Q: The target is a bacterial ABM domain-containing protein: MSVLIRFSPPSLTADQYDQAVGRLNEAGVFPADGLDYEICYGSDDNLRVSQVWDTREQLDAFGARLTPILSELGINPGEPEILEVHNVIHRGERG

The starting antibody Fv, numbered sequentially along each chain, is: VH: QVQLVQSGAEVKKPGSSVKVSCKASGYNIYNYPIEWVRQAPGQGLEWMGIIDPFDDKTDYNQRFKGRVTITADESTSTAYMELSSLRSEDTAVYYCARPFFFGIGHLGLWGQGTLVTVSS VL: DIVMTQTPLSLSVTPGQPASISCRSSQSLVYDGSFNLLHWYLQKPGQSPQLLIYEASYRFSGVPDRFSGSGSGTDFTLKISRVEAEDVGVYYCMQSLESPKTFGQGTKLEIK

Here is the predicted structure of the unmutated complex.
Amino acid sequence: MSVLIRFSPPSLTADQYDQAVGRLNEAGVFPADGLDYEICYGSDDNLRVSQVWDTREQLDAFGARLTPILSELGINPGEPEILEVHNVIHRGERG
Amino acid sequence: QVQLVQSGAEVKKPGSSVKVSCKASGYNIYNYPIEWVRQAPGQGLEWMGIIDPFDDKTDYNQRFKGRVTITADESTSTAYMELSSLRSEDTAVYYCARPFFFGIGHLGLWGQGTLVTVSS
Amino acid sequence: DIVMTQTPLSLSVTPGQPASISCRSSQSLVYDGSFNLLHWYLQKPGQSPQLLIYEASYRFSGVPDRFSGSGSGTDFTLKISRVEAEDVGVYYCMQSLESPKTFGQGTKLEIK
């Protein structure tokens, strides 16, 4: 069952996001199995991140890799929302 | 504030059942599994089972041989553990717990524990 | 079931001295080729267990840096560089790789 997770950190800057992505790349986490896409959006120090995953289990495995990196960078991820995906329409697909 | 608050202590007779509640507050109960761990007096920790409230999937320690049932009620943000056919060996403190963040299996937030005493 | 074996089962330490607790699993705890699903807890007298170290080596938020975890595969160690009075309690390792999740027997740490 496909899931969406939405992170709404109390504070997240572009530099912090870029550092987290850099650490994940260095650890070989990306490209992550089952990650459809990740979007980082918002402005200034109020960035949010949404991801779509093929399964909850793949999201949880990613969480295990993500958690220590966020701690090392001092990033508080807040309490994310996890929701069932009904549909995703990708570029060039029919709806 | 994120917390798990359990129901009060119980005294039960052998052969009866007990149902311990675990009320979650400060977060959406759908986001995290709730796990149950018990501790007999002077003994170590024993994992009993898990529920993922997102899809109501459960997994149980087979040592309980079907005596344990774990449920969740999202409308009241409460998880429950029911243990049937109680024996004196089931005297223990029962804890609910969840991960501190989504991931594989760490238990970062614990309830205060519920003492269940089984005596004739 | 994965068997978790802790040594020692009891440890008496002079304040300010180091302590070391070993945990061994009957099977490798490596998940996805990259990280170890081994966690350390402290249960202080009269309290619920509290998470100290997750995934073998990462300190949980608020845990003092005198606590450290190491190891991989089947052999893991929790170290306390300088034991303080507040560190008294029972230490448990736990594996989360396979169901049922299983704990070590516990290591009781006392101040001498």
């Amino acid at each position: 069952m496909s899931v969406l997770i939405r992170f709404s950190p109390p504070s997240l800057t572009a530099d912090q996001y870029d550092q987290a992505v850099g650490r994940l790349n260095e650890a070989g986490v990306f490209p992550a199995d089952g990650l459809d896409y990740e979007i980082c959006y918002g402005s200034d120090d109020n960035l949010r991140v949404s991801q779509v995953w093929d399964t909850r289990e793949q999201l949880d495995a990613f969480g295990a890799r993500l958690t220590p990196i966020l701690s090392e960078l001092g990033i508080n991820p807040g309490e994310p929302e996890i929701l069932e995906v009904h549909n995703v329409i990708h570029r060039g697909e029919r709806g | 504030q994120v917390q798990l608050v359990q129901s009060g202590a119980e005294v039960k007779k052998p052969g009866s059942s007990v149902k311990v509640s675990c009320k979650a507050s400060g977060y959406n109960i759908y986001n995290y599994p709730i796990e149950w761990v018990r501790q007999a007096p002077g003994q170590g920790l024993e994992w009993m089972g898990i529920i993922d409230p997102f899809d109501d999937k459960t997994d149980y320690n087979q040592r309980f041989k079907g005596r344990v049932t774990i449920t969740a009620d999202e409308s009241t943000s409460t998880a429950y553990m029911e243990l049937s056919s109680l024996r004196s060996e089931d005297t223990a403190v029962y804890y609910c717990a969840r991960p501190f963040f989504f991931g594989i299996g760490h238990l970062g937030l614990w309830g205060q524990g519920t003492l269940v005493t089984v005596s004739s | 079931d994965i068997v978790m074996t802790q040594t020692p089962l009891s440890l008496s330490v002079t304040p300010g001295q180091p302590a070391s607790i070993s945990c061994r699993s009957s099977q490798s705890l490596v998940y996805d080729g990259s990280f170890n699903l081994l966690h350390w807890y402290l249960q202080k007298p009269g309290q619920s267990p509290q998470l100290l170290i997750y995934e073998a080596s990462y300190r949980f938020s608020g845990v003092p840096d005198r606590f450290s975890g190491s190891g991989s595969g089947t052999d893991f160690t929790l170290k306390i560089s300088r034991v303080e009075a507040e560190d008294v309690g029972v230490y448990y390792c736990m594996q989360s790789l396979e169901s049922p999740k299983t704990f070590g027997q516990g290591t009781k740490l006392e101040i001498k």

A: All structures and binding effects here are computed rather than measured.

Q: Is the variant with heavy F102Y and light Y31H predicted to be the better binder?

A: No, it is predicted worse than the start, our reference. Heavy Phe102 lies against target Ile5, Phe7, Leu59, Gly63 and Pro80, and light Tyr31 against target Ala61. A hydroxyl may suit that greasy pocket poorly, but the variant has no reliable pose, and neither edit is tested alone.

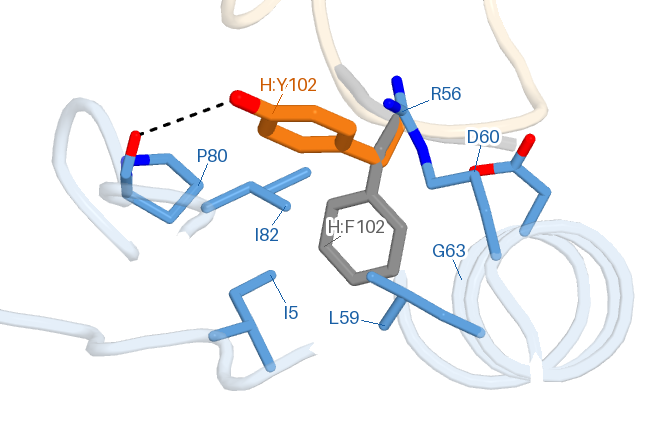
Heavy F102Y, with the old side chain gray and the new one orange, is shown with target Ile5, Leu59, Gly63 and Pro80 in blue. Here and below, any dashes link polar atoms that lie close in one sampled model; some don't hold up in repeat predictions, and the text doesn't count them.

Q: Where does heavy Y27K with heavy G103E stand relative to the reference?

A: Behind it, by prediction. Heavy Tyr27 rests on target Glu79, while heavy Gly103 grazes target Asp60, Gly63 and Ala64. Glutamate could crowd that helix or repel Asp60, though no dependable structure confirms this or separates the edits.

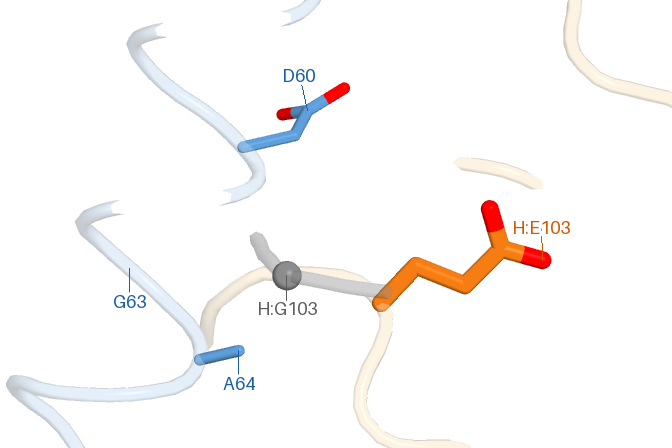
Heavy G103E is shown with target Asp60, Gly63 and Ala64.

Q: Does light D32F improve binding?

A: No, predicted binding declines. Light Asp32 has no steady target contact and the variant's placement is uncertain, so contacts do not explain this. Losing a negative charge near target Arg65 is one possibility.

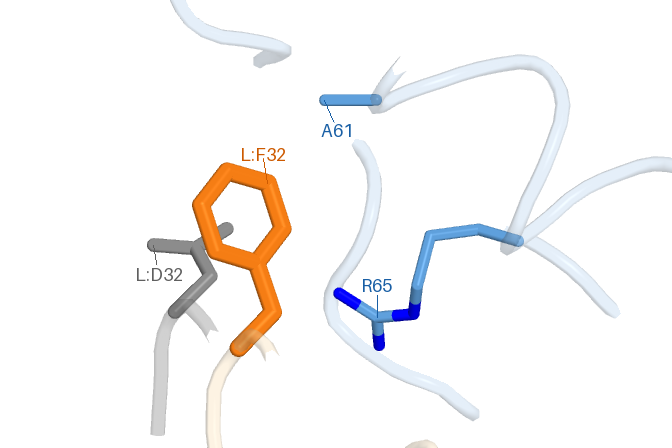
Light D32F is shown with target Ala61 and Arg65.

Q: Does heavy F101V with light Y58F make a weaker or stronger partner?

A: Weaker, the predictions suggest. Heavy Phe101 spans target Phe7, Thr67, Pro77 and Pro80, and light Tyr58 meets target Pro68. Valine probably cannot cover as much nonpolar surface, but the new geometry is unresolved, and the lost hydroxyl may also matter.

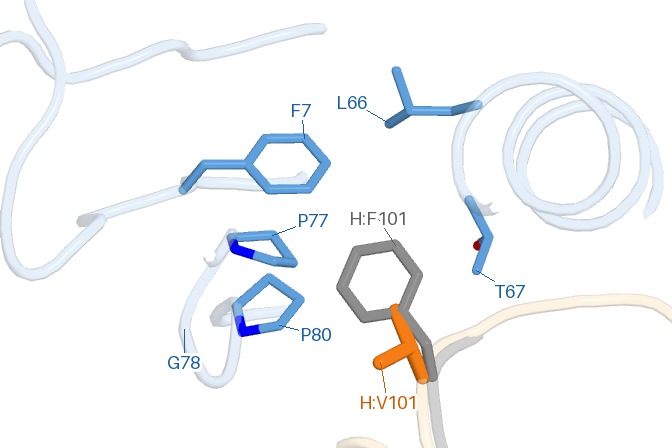
Heavy F101V is shown with target Phe7, Thr67, Pro77 and Pro80.

Q: Is heavy F101V paired with heavy N31T a better binder than the reference?

A: No, predicted worse. Heavy Asn31 hydrogen-bonds through its backbone to target Arg56, and also bonds to the backbone of target Pro80 and Ile82. Branched threonine might disturb this, though no trustworthy pose emerges. Both variants carrying F101V fall behind, which casts suspicion on that edit without isolating it.

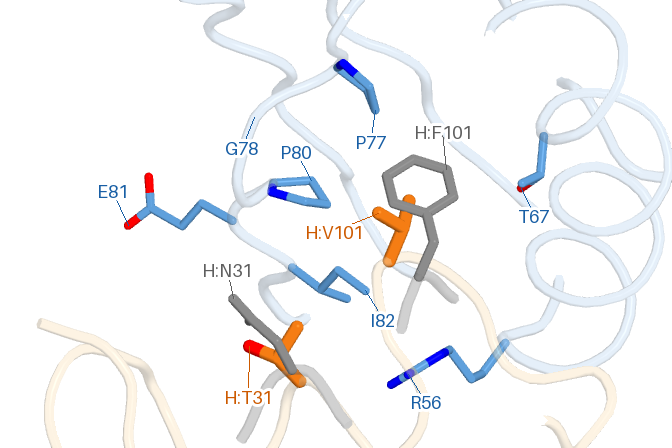
Heavy F101V and N31T are shown with target Arg56, Thr67, Pro77, Pro80 and Ile82.

Q: Where does heavy I29L stand?

A: About level in the predictions, so the reference stays. Neither side chain at this CDR-H1 position keeps contact with the target. Nearby, heavy Asn31 gains packing against target Ile82, without evident benefit.

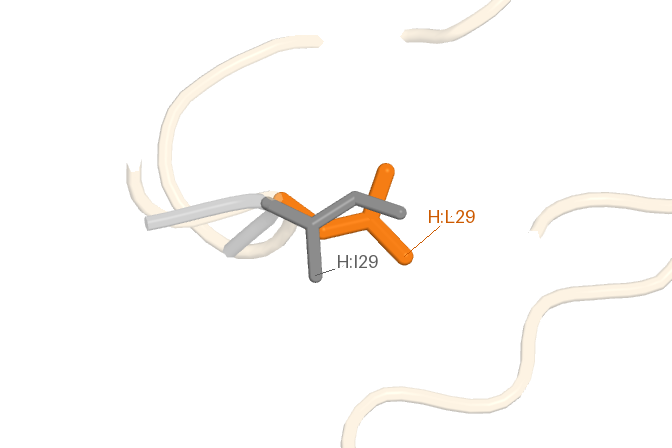
Heavy I29L is shown with no target residue close enough to draw.

Q: Compared with the reference, does heavy I104L improve binding?

A: Yes, predicted binding improves greatly, and this becomes the reference. Isoleucine at this CDR-H3 position touches target Asp60 and Ala61; leucine keeps both and adds Ala64. Branching farther from the backbone seems to fit this helix face better, even though heavy Phe101 loses contact with target Phe7.

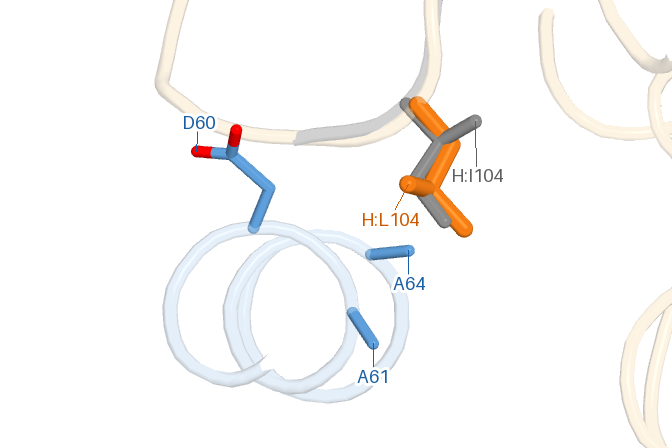
Heavy I104L is shown with target Asp60, Ala61 and Ala64.

Q: Is the variant with heavy N31E and light F35Y a weaker or stronger partner?

A: Weaker, as modelled. Heavy Glu31 keeps the hydrogen bonds to target Arg56 and Ile82 but loses the one to Pro80, and now lies against the like-charged target Glu81. Light Phe35 touches target Ala64 and Arg65, whereas tyrosine retains only Arg65. Either edit could be responsible.

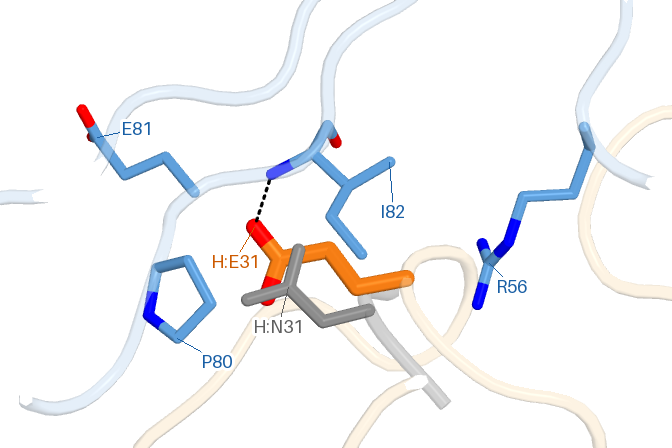
Heavy N31E is shown with target Arg56, Pro80, Glu81 and Ile82.

Q: Is light Y54N predicted to be the better binder?

A: No, predicted far worse. Light Tyr54, a framework residue, leans on target Thr67, while asparagine makes no lasting contact. The ring's reach to the helix appears important, and the return of heavy Phe101 to target Phe7 does not compensate.

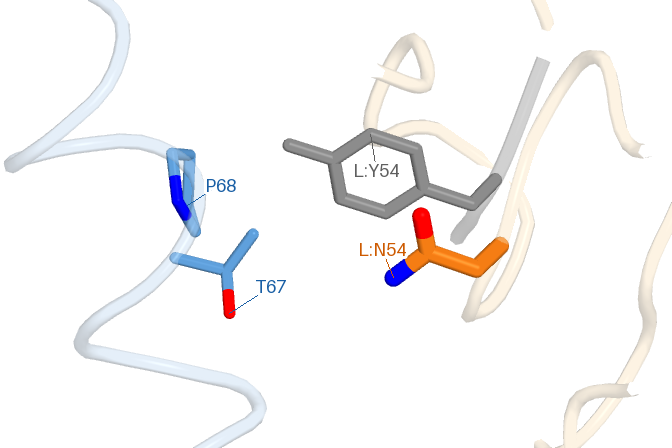
Light Y54N is shown with target Thr67 and Pro68.

Q: Where does heavy Y32D with light E55N stand?

A: Far behind the reference, as computed. Heavy Tyr32 only brushes target Arg56, Glu79 and Pro80 in the reference, and light Glu55 sits against target Ala64. Aspartate might repel Glu79, but without a credible pose or separate variants the cause stays open.

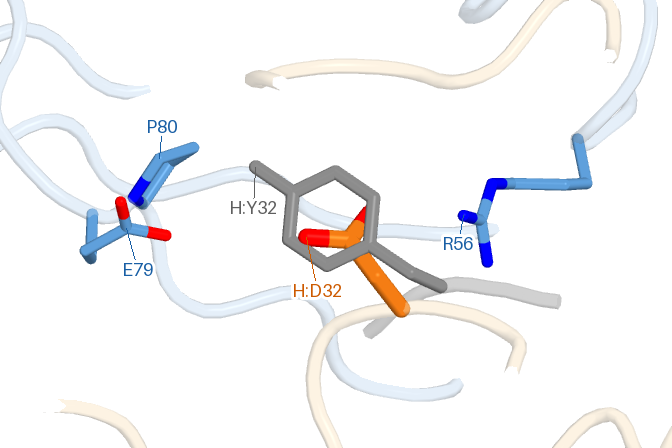
Heavy Y32D is shown with target Arg56, Glu79 and Pro80.

Q: Does heavy F54Y improve binding?

A: No, predicted binding declines sharply. Heavy Phe54 in CDR-H2 covers target Met1, Val3, Ile82, Leu83 and Glu84; tyrosine keeps only the first two. Heavy Asn31 also loses its hydrogen bond to target Ile82, and heavy Leu104 its contact with target Asp60. This largely nonpolar strand surface apparently cannot accommodate the hydroxyl without shifting the binder.

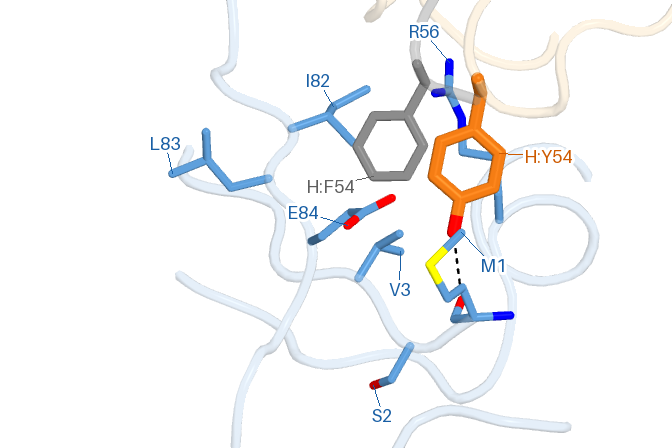
Heavy F54Y is shown with target Met1, Val3, Ile82, Leu83 and Glu84.

Q: Does light E55W make a weaker or stronger partner?

A: Much weaker, by prediction. Light Glu55 in CDR-L2 lies against target Ala64. Tryptophan may be too bulky so close to the helix, although the variant cannot be placed with confidence.

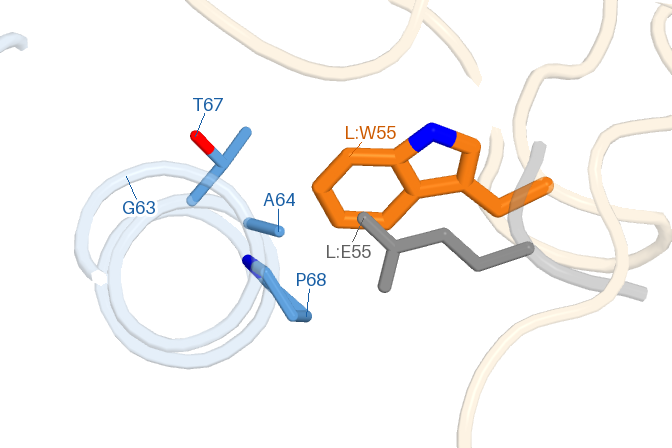
Light E55W is shown with target Gly63, Ala64, Thr67 and Pro68.

Q: Is light E55M a better binder than the reference?

A: No, predicted worse. Methionine preserves the contact with target Ala64, and heavy Tyr27 gains one with target Glu79, so the contacts leave the decline unexplained. Since every replacement falls behind, glutamate's combination of charge and size may matter.

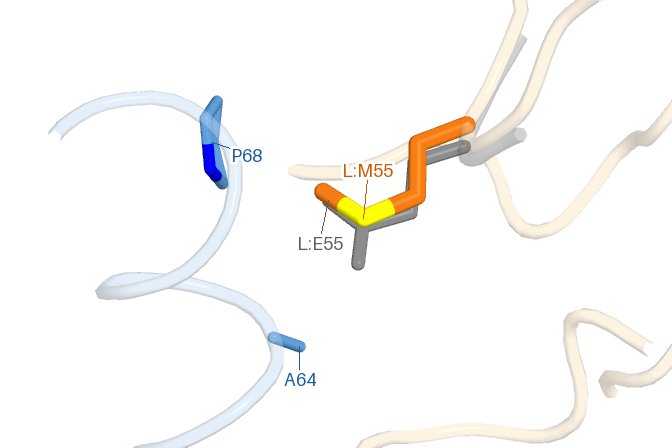
Light E55M is shown with target Ala64 and Pro68.

Q: Where does heavy F102V stand?

A: Ahead in the predictions, so it joins heavy I104L in the reference. Phenylalanine contacts target Ile5, Phe7, Leu59, Gly63 and Pro80, while valine touches only Gly63. Heavy Phe101 regains target Phe7, but that also happens in losing variants. The contacts alone do not explain the gain; perhaps a smaller side chain eases crowding around CDR-H3.

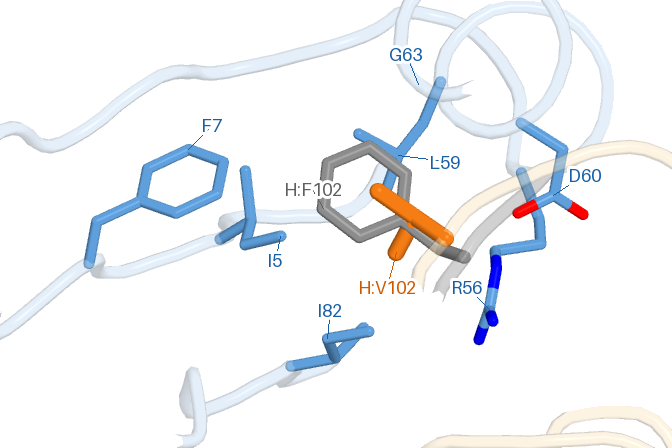
Heavy F102V is shown with target Ile5, Phe7, Leu59 and Gly63.

Q: Does heavy Y32L improve binding?

A: No, predicted binding is on a par, and the reference stays. Leucine settles on target Pro80, which tyrosine only skims. Heavy Arg98 gains a salt bridge to target Glu79, heavy Tyr27 touches that same residue, and heavy Asn31 shifts its packing from target Ile82 to Glu81. Heavy Val102 loses target Gly63, so gains and losses may cancel.

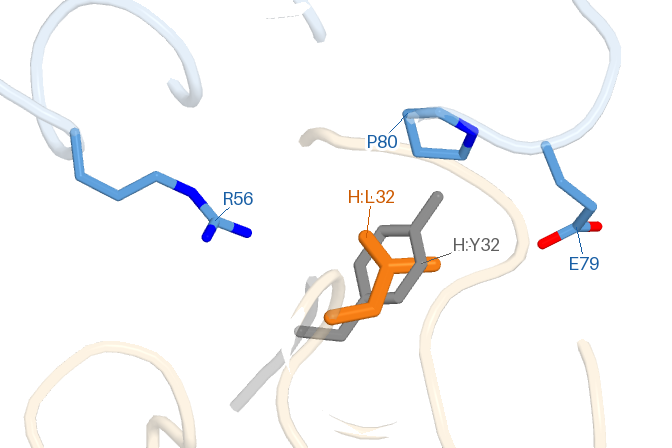
Heavy Y32L is shown with target Arg56, Glu79 and Pro80.

Q: Is the variant with light S34D and light F35L a weaker or stronger partner?

A: Stronger, as modelled, and both edits enter the reference. Light Ser34 hardly reaches target Arg65, whereas aspartate forms a salt bridge with it, and light Asp32 now does too. Light Leu35 keeps the contact with Arg65 but gives up target Ala64. An acidic CDR-L1 plausibly complements the arginine's positive charge, though neither edit can take the credit alone.

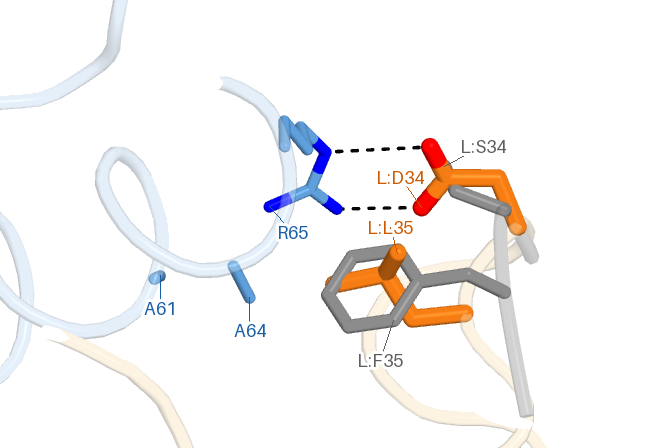
Light F35L and S34D are shown with target Ala61, Ala64 and Arg65.

Q: Which design is best overall?

A: The one carrying heavy F102V and I104L with light S34D and F35L, predicted to bind far better than the start, with a confidently modelled interface: VH: QVQLVQSGAEVKKPGSSVKVSCKASGYNIYNYPIEWVRQAPGQGLEWMGIIDPFDDKTDYNQRFKGRVTITADESTSTAYMELSSLRSEDTAVYYCARPFFVGLGHLGLWGQGTLVTVSS VL: DIVMTQTPLSLSVTPGQPASISCRSSQSLVYDGDLNLLHWYLQKPGQSPQLLIYEASYRFSGVPDRFSGSGSGTDFTLKISRVEAEDVGVYYCMQSLESPKTFGQGTKLEIK

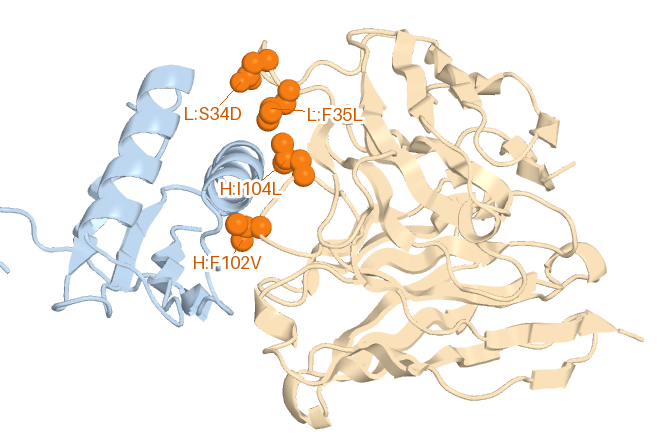
The final complex shows the target in pale blue and the binder in pale orange, with side chains that differ from the start as orange spheres.

Q: What does this target want from a binder?

A: Along the target helix, the predictions favor heavy Leu104 against Asp60, Ala61 and Ala64, compact heavy Val102 at Gly63, light Glu55 at Ala64, and the ring of light Tyr54 on Thr67. Around target Arg65, they favor acidic light Asp32 and Asp34 together with light Leu35.

On the strands and adjoining loop, they favor plain aromatic rings: heavy Phe54 over target Val3 and Ile82, and probably heavy Phe101 by target Phe7, Pro77 and Pro80. Small, polar heavy Asn31 supplies hydrogen bonds there.

They disfavor a hydroxyl on heavy Phe54, shortening light Tyr54 to asparagine, and hydrophobic replacements for light Asp32 or Glu55. More tentatively, since these come only in paired edits, they disfavor acidic side chains at heavy positions 31, 32 and 103, near the target's own negative charges.